# Side-chain substitutions in a nanobody against an archaeal phosphatase-domain protein

The starting design was a nanobody modelled with all three of its complementarity-determining regions (CDRs) against the target, an archaeal protein containing a phosphotyrosine protein phosphatase I domain. All structures and binding effects described here are predictions from computer-built interfaces, not measurements. Residues are numbered sequentially along each chain, without an antibody numbering scheme.

Target sequence: MKILFVCKGNMFRSQLAEYFFNKSAKKHRAESAGINARYAGIRLSRLYHIESGRAKDAEKFIAELDKEMLEKVPKQLTPEMIDASDKVVVLLESEKEMPDYLKNSPKLIFWKMIDGIKEDGSTRPYGELCRIREQIKEKVEKLVKSIS

Starting nanobody: QVQLVESGGGSVQAGGSLRLSCAASGQTDSILVMGWFRQAPGKEREGVAALITENGITYYADSVKGRFTVSLDNAKNTVYLQMNSLKPEDTALYYCAAREEIGYNEFVEEDYDYWGQGTQVTVSA

In CDR1, the backbones of D29 and I31 hydrogen-bonded to target R46, while L32 lay against target Y39 and L47. In CDR2, I52 and Y59 rested on target R38, E54 formed a salt bridge with target R46, and N55 hydrogen-bonded to the target backbone at R38 and A40.

CDR3 placed I102 against target M11, Y39 and L47. Its R99, G103 and E106 all hydrogen-bonded to target Y39, and Y104 reached target R38 and E119. Salt bridges joined binder E106 to target R38 and binder E100 to target R54.

Every substitution was made in the nanobody. Each mutant was built from and compared with the baseline, the best design up to that point, beginning with the starting design.

## I31V

The CDR1 substitution I31V left predicted affinity essentially unchanged. Valine kept the hydrogen bond to target R46, which came from the binder's backbone. Since valine is also hydrophobic and β-branched, it probably supported the same loop shape with one carbon fewer. The baseline retained I31.

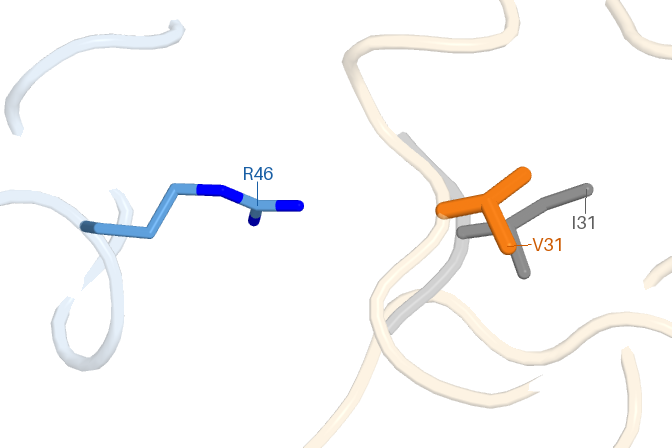
Binder I31V beside target R46, with the old side chain in gray, the new one in orange and target residues in blue. In every panel, a dashed line is a polar contact in that particular model; a bond that most other predictions lack is treated as absent in the text.

## S30A

S30A, also in CDR1, was computed to be neutral. Serine had only grazed target R46 and R54, whereas alanine made a backbone hydrogen bond to R46. The hydroxyl therefore seemed dispensable, but the added bond brought no evident predicted gain, and S30 stayed.

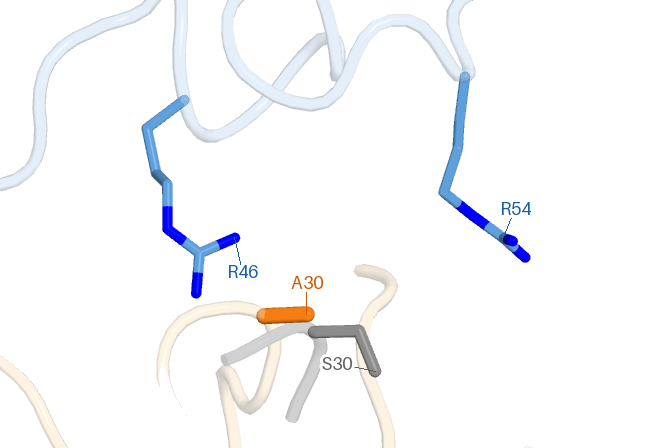
Binder S30A with target R46 and R54.

## N55L+Y59M+G103A

Combining N55L+Y59M in CDR2 with G103A in CDR3 decreased predicted affinity sharply. The mutant could not be placed reliably on the target, so its contacts were unknown.

In the baseline, N55 bonded to the backbone of target R38 and A40, which a leucine side chain cannot do. Y59 laid an aromatic ring against target R38, and the G103 backbone bonded to target Y39. Disturbing any of these could have mattered, and the effects could not be separated. None of the three substitutions was kept.

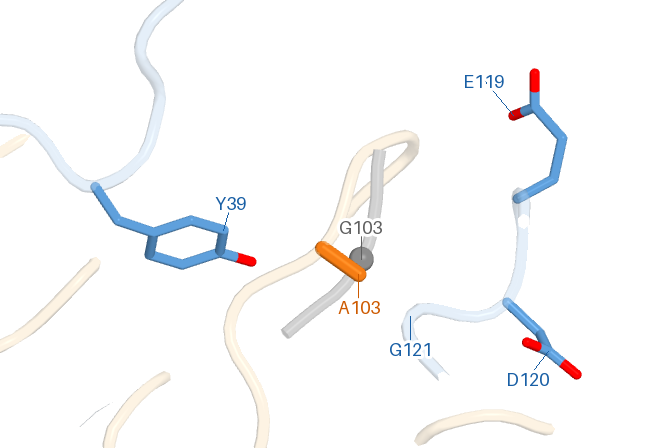
Binder G103A, laid onto the earlier design's pose, with target Y39, E119, D120 and G121.

## E106H

E106H in CDR3 was computed to be strongly unfavorable. Glutamate had made both a salt bridge with target R38 and a hydrogen bond to target Y39, and with histidine no dependable arrangement of the complex emerged. Histidine can hydrogen-bond but offers no negative charge to an arginine, which suggested that the carboxylate helped anchor CDR3. E106 was retained.

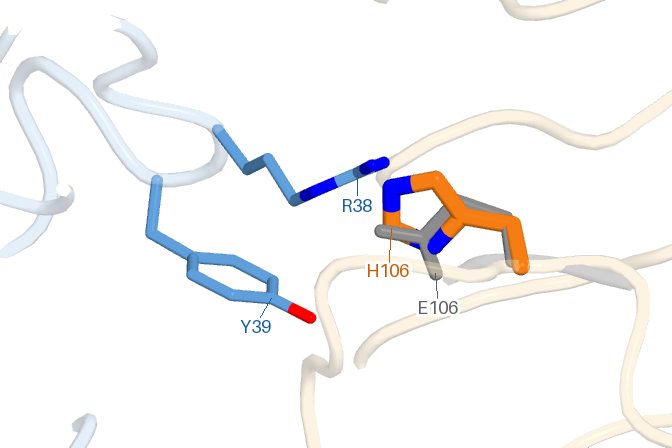
Binder E106H, laid onto the earlier design's pose, with target R38 and Y39.

## L32Y+I57V+N105E

With L32Y+I57V+N105E, one substitution in each CDR, predicted affinity decreased. Leucine at 32 had lain against target Y39 and L47. Tyrosine gave up Y39, contacting target R46, L47 and H49 and hydrogen-bonding to R46. Position 57 remained at the fringe of the interface near target R38.

N105 had only brushed target R38, but E105 brought a negative charge close to target E119. That repulsion or the lost Y39 contact may have outweighed the new hydrogen bonds, including one between the backbones of binder Y104 and target E119. No single substitution could be blamed, and the baseline stood.

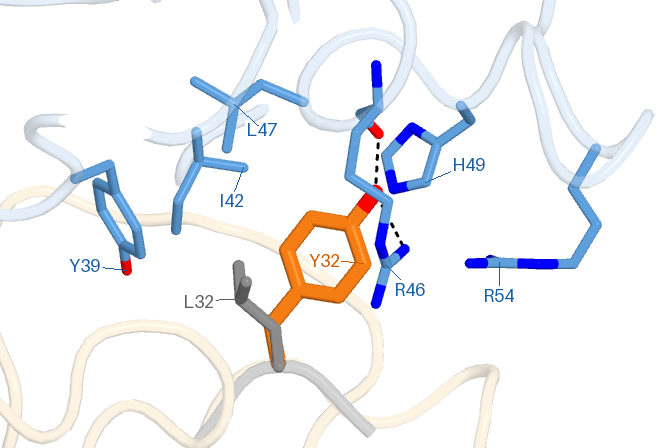
Binder L32Y among target Y39, I42, R46, L47, H49 and R54.

## G103S

Predicted affinity increased with G103S in CDR3. Serine preserved glycine's backbone hydrogen bond to target Y39, and the new contacts appeared elsewhere. Binder Y59 gained a hydrogen bond to target R38, binder E100 settled against target R54, and binder Y104 reached target I117.

Serine restricts the backbone more than glycine does, so it may have steadied CDR3 in a useful shape. Alanine might do likewise, but it had been tried only alongside other changes. The G103S mutant became the baseline.

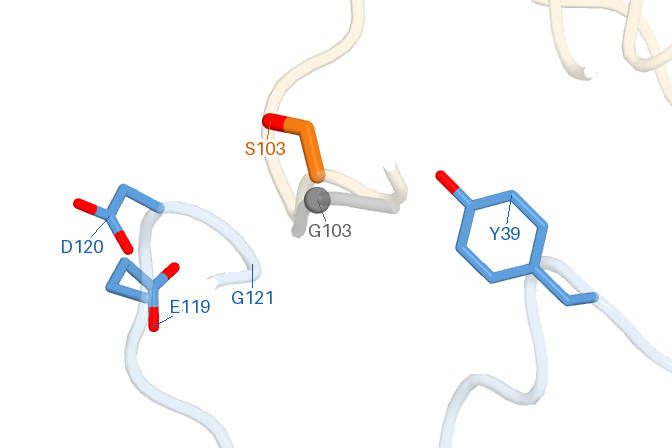
Binder G103S with target Y39, E119, D120 and G121.

## I102L

On this baseline, I102L in CDR3 was computed to be unfavorable. Isoleucine had contacted target M11, Y39, L47, I117 and G121, whereas leucine held only the first three. The hydrogen bond from binder Y59 to target R38 and the packing of binder E100 against target R54 also disappeared, although a like-charge approach between binder E101 and target E59 was relieved.

The two isomers differ in where they branch, and in this setting isoleucine apparently spanned the site better. I102 stayed.

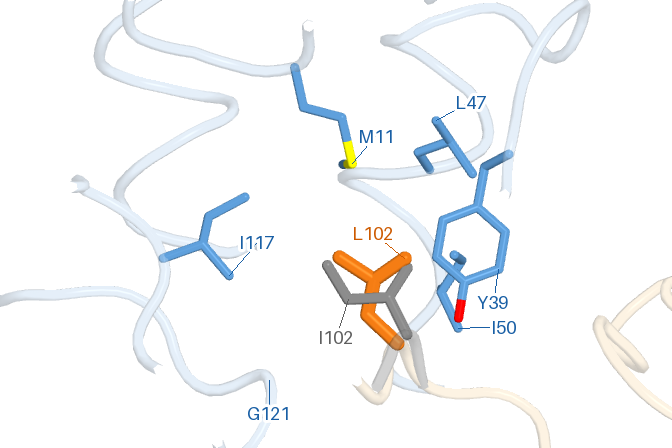
Binder I102L among target M11, Y39, L47, I50, I117 and G121.

## E54V

The CDR2 substitution E54V decreased predicted affinity. Glutamate had lain against target I42 and R46 and formed a salt bridge with the arginine, while valine kept only I42. Binder E101 also lost its hydrogen bond to target H49, and binder E100 its packing against target R54.

The cost could have come from losing the charge pair, from fitting a β-branched residue into this loop, or from the shifts in CDR3. The baseline kept E54.

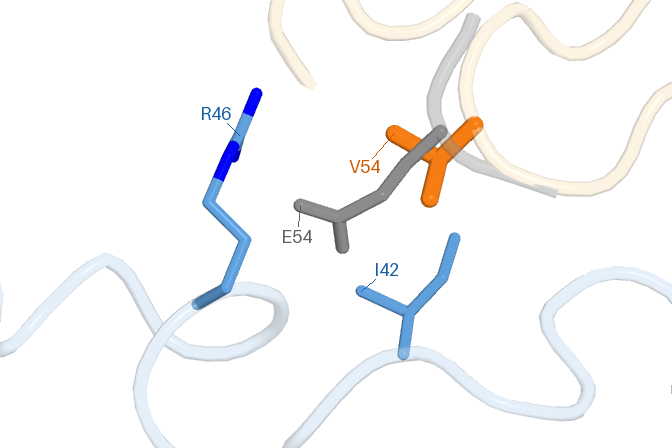
Binder E54V with target I42 and R46.

## D29L+L32V+E54Q

A large decrease in predicted affinity followed D29L+L32V+E54Q, which altered CDR1 and CDR2. The modelled complex was too uncertain for its contacts to be read.

D29 had bonded to target R46 through its backbone and binder E54 had paired with the same arginine, so the mutant removed two negative charges near a positive one. It also shortened the side chain at 32, which had reached target Y39 and L47. Each was a plausible contributor, and all three were discarded.

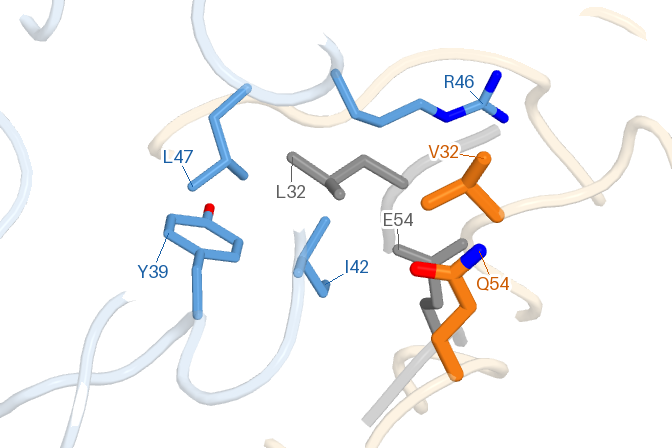
Binder E54Q and L32V with target Y39, I42, R46 and L47.

## L32N

On its own, L32N in CDR1 was computed to be highly unfavorable, and the mutant had no trustworthy docked position. Asparagine is close to leucine in size but would present a polar amide to target Y39 and L47. Burying an amide without hydrogen-bond partners is costly, so this position probably needed a nonpolar surface. L32 remained.

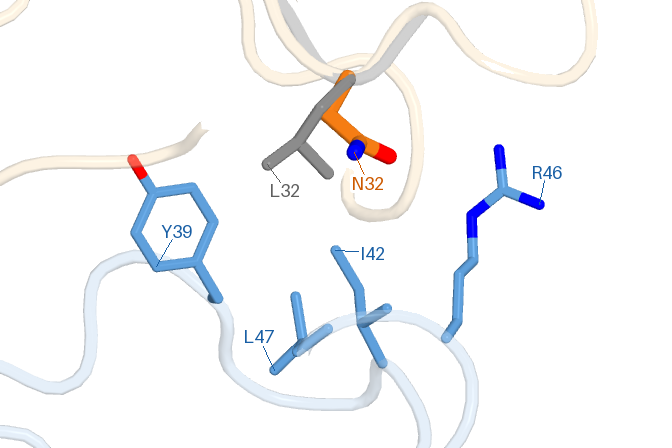
Binder L32N, laid onto the earlier design's pose, with target Y39, I42, R46 and L47.

## I52E

Predicted affinity decreased steeply with I52E in CDR2. Isoleucine had rested against target R38 and Y39, and the glutamate mutant yielded no reliable binding geometry.

An acid beside an arginine might look attractive, but a salt bridge needs the charged ends to meet. This position more likely served as a hydrophobic contact, where a carboxylate would lose water without compensation. The substitution was dropped.

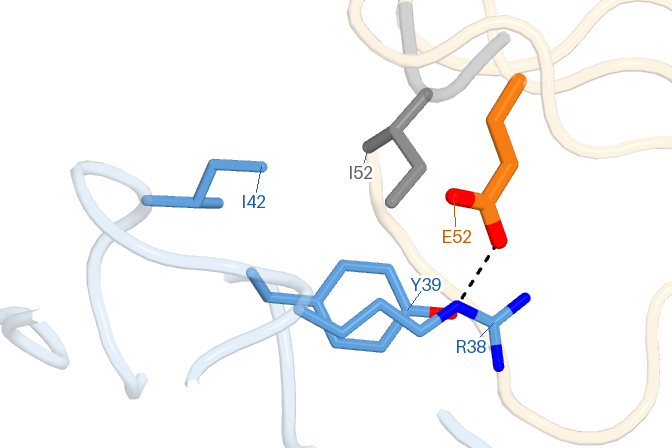
Binder I52E with target R38, Y39 and I42.

## N105R

N105R in CDR3 was computed to be favorable. Asparagine had made no consistent contact in the baseline, whereas arginine lay along target E119 and D120. No salt bridge was assigned, but a long, positive side chain plausibly suited this acidic loop. That reading also fitted the earlier like-charge encounter of E105.

The rest of CDR3 adjusted. S103 gained a hydrogen bond to the backbone of target E119, and E101 made contact with target R54 and bonded to its backbone. Binder E100 lost its salt bridge with that arginine and its backbone bond to target H49. The new baseline carried G103S+N105R.

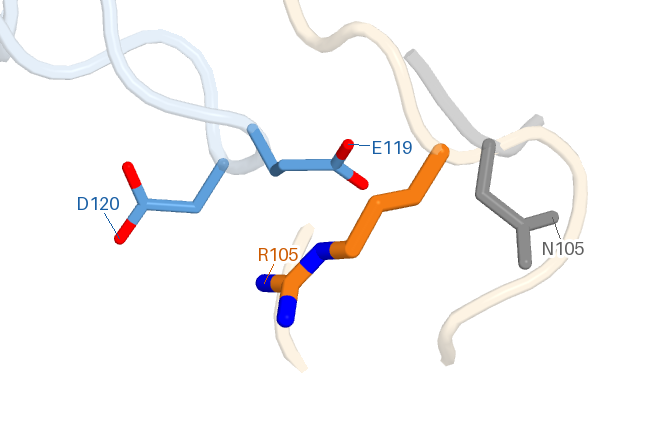
Binder N105R beside target E119 and D120.

## I31Q

Introducing I31Q into CDR1 greatly decreased predicted affinity and left the nanobody's placement unresolved. The contacts did not explain this, since I31 had bonded to target R46 only through its backbone. Given that valine had been tolerated, a hydrophobic, β-branched side chain may have been needed to shape CDR1. I31 was kept.

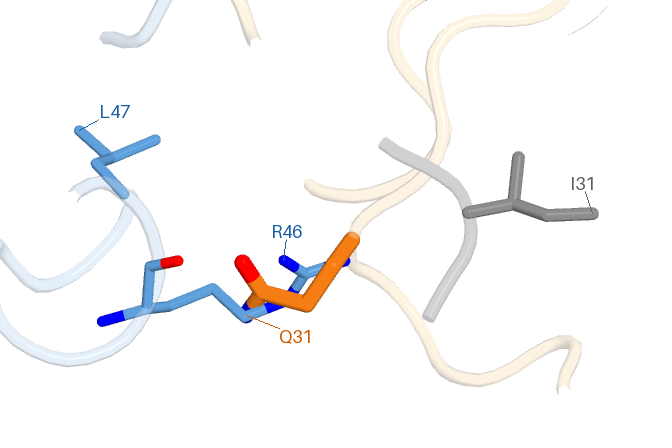
Binder I31Q, laid onto the earlier design's pose, with target R46 and L47.

## Y104R

Y104R in CDR3 made little difference to predicted affinity. Tyrosine had contacted target K8, I117 and E119 and made backbone hydrogen bonds to target R38 and E119. Arginine kept the E119 interactions, lost the others and added a salt bridge with target D115. Binder N55 also lost contact with target I42.

The new charge pair seemed roughly to offset the lost contacts, and Y104 stayed in the baseline.

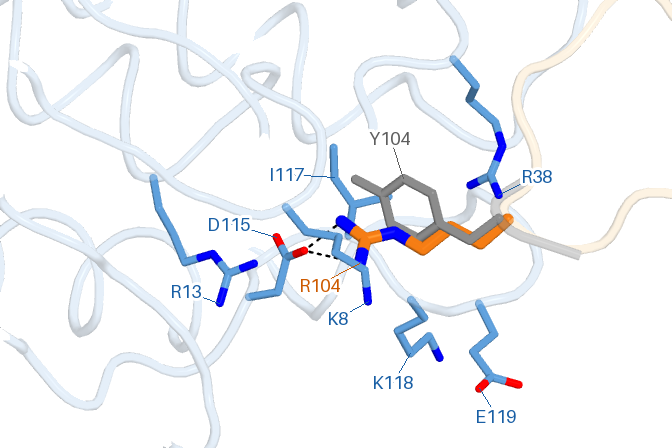
Binder Y104R among target K8, R13, R38, D115, I117, K118 and E119.

## I102L in the presence of R105

Repeated on the G103S+N105R baseline, I102L was computed to be about neutral. Leucine again held target M11, Y39 and L47 and missed I117, and a backbone hydrogen bond to target R54 was lost. This time, however, it kept target G121.

The adjusted CDR3 may have accommodated leucine more easily, showing how a substitution's predicted effect can depend on its neighbors. I102 was retained.

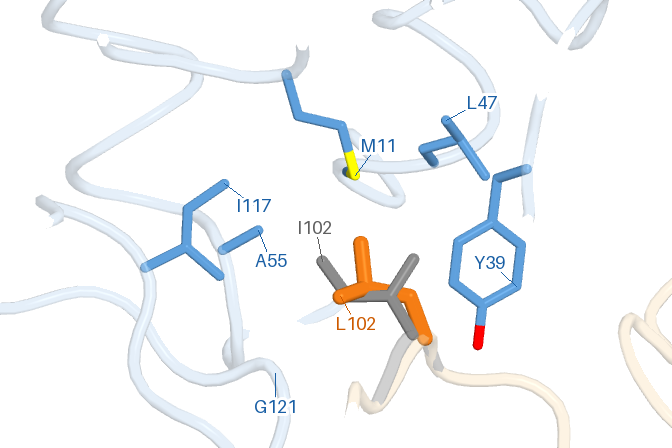
Binder I102L among target M11, Y39, L47, A55, I117 and G121.

## I52V+E54G+E101S

Together, I52V+E54G in CDR2 and E101S in CDR3 increased predicted affinity. V52 kept target Y39 but no longer reached R38. G54 gave up the salt bridge with target R46 and only skimmed I42, which binder N55 also ceased to contact. S101 lost glutamate's packing and hydrogen bonds with target G53 and R54, lying at the edge of target Y39. Binder Y104 gained contact with target K118.

These mostly lost contacts did not account for the result. Smaller side chains may have eased crowding, or removing two acids may have lowered the cost of shedding water. No substitution could be credited alone, but the salt bridge from binder E54 was evidently dispensable in this combination. All three were carried forward.

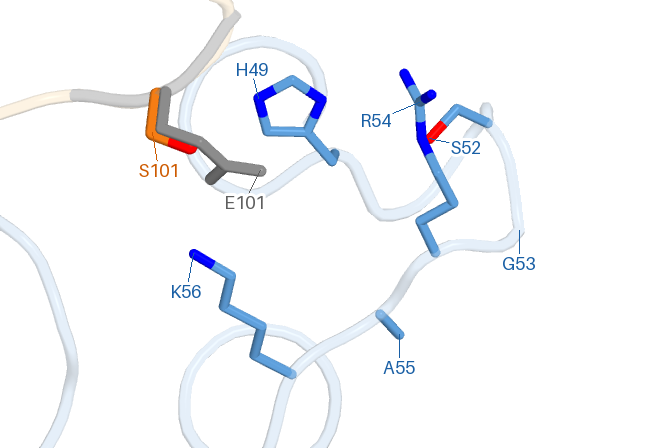
Binder E101S with target H49, S52, G53, R54, A55 and K56.

## The final design

The best design overall carried I52V+E54G+E101S+G103S+N105R. Its interface was modelled with confidence, and its predicted affinity was far higher than that of the starting design.

Final nanobody: QVQLVESGGGSVQAGGSLRLSCAASGQTDSILVMGWFRQAPGKEREGVAALVTGNGITYYADSVKGRFTVSLDNAKNTVYLQMNSLKPEDTALYYCAARESISYREFVEEDYDYWGQGTQVTVSA

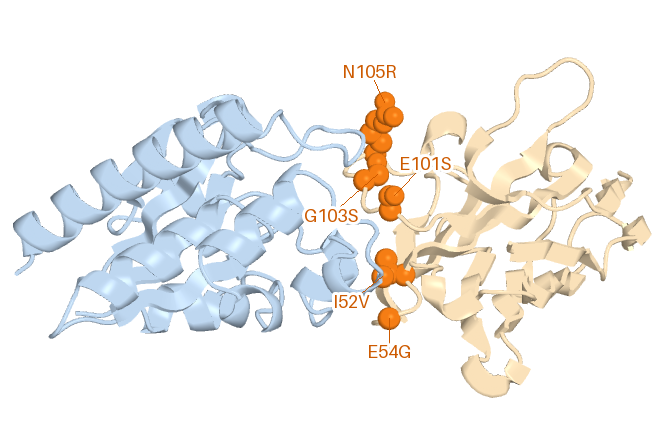
The whole final complex, with the target in pale blue, the binder in pale orange and side chains that differ from the start as orange spheres.

## What the predictions favor against this target

The predictions favor a nonpolar center around target Y39, in a loop, and L47, in a helix. It was supplied by binder L32, a branched hydrophobic residue at 52, and I102, which also reached target M11, I117 and G121. Hydrogen bonds from binder R99 and the S103 backbone further held Y39. At position 31, isoleucine or valine suited the CDR1 segment whose backbone met target R46.

Around this center, the models favor an acid at binder 106 to pair with target R38. N55 and Y59 also engaged that part of the target, though neither was tested alone. Facing the target loop from D115 to G121, they favor serine over glycine at 103, arginine at 105, and tyrosine or arginine at 104. Small residues at binder 54 and 101 were favored as part of a combination.

The changes to avoid, on these predictions, are polar or charged replacements at binder 31, 32 and 52, loss of the acid at 106, valine at 54, and probably a negative charge at 105. Added hydrogen bonds and salt bridges did not reliably raise predicted affinity, whereas every favorable mutant preserved the hydrophobic center.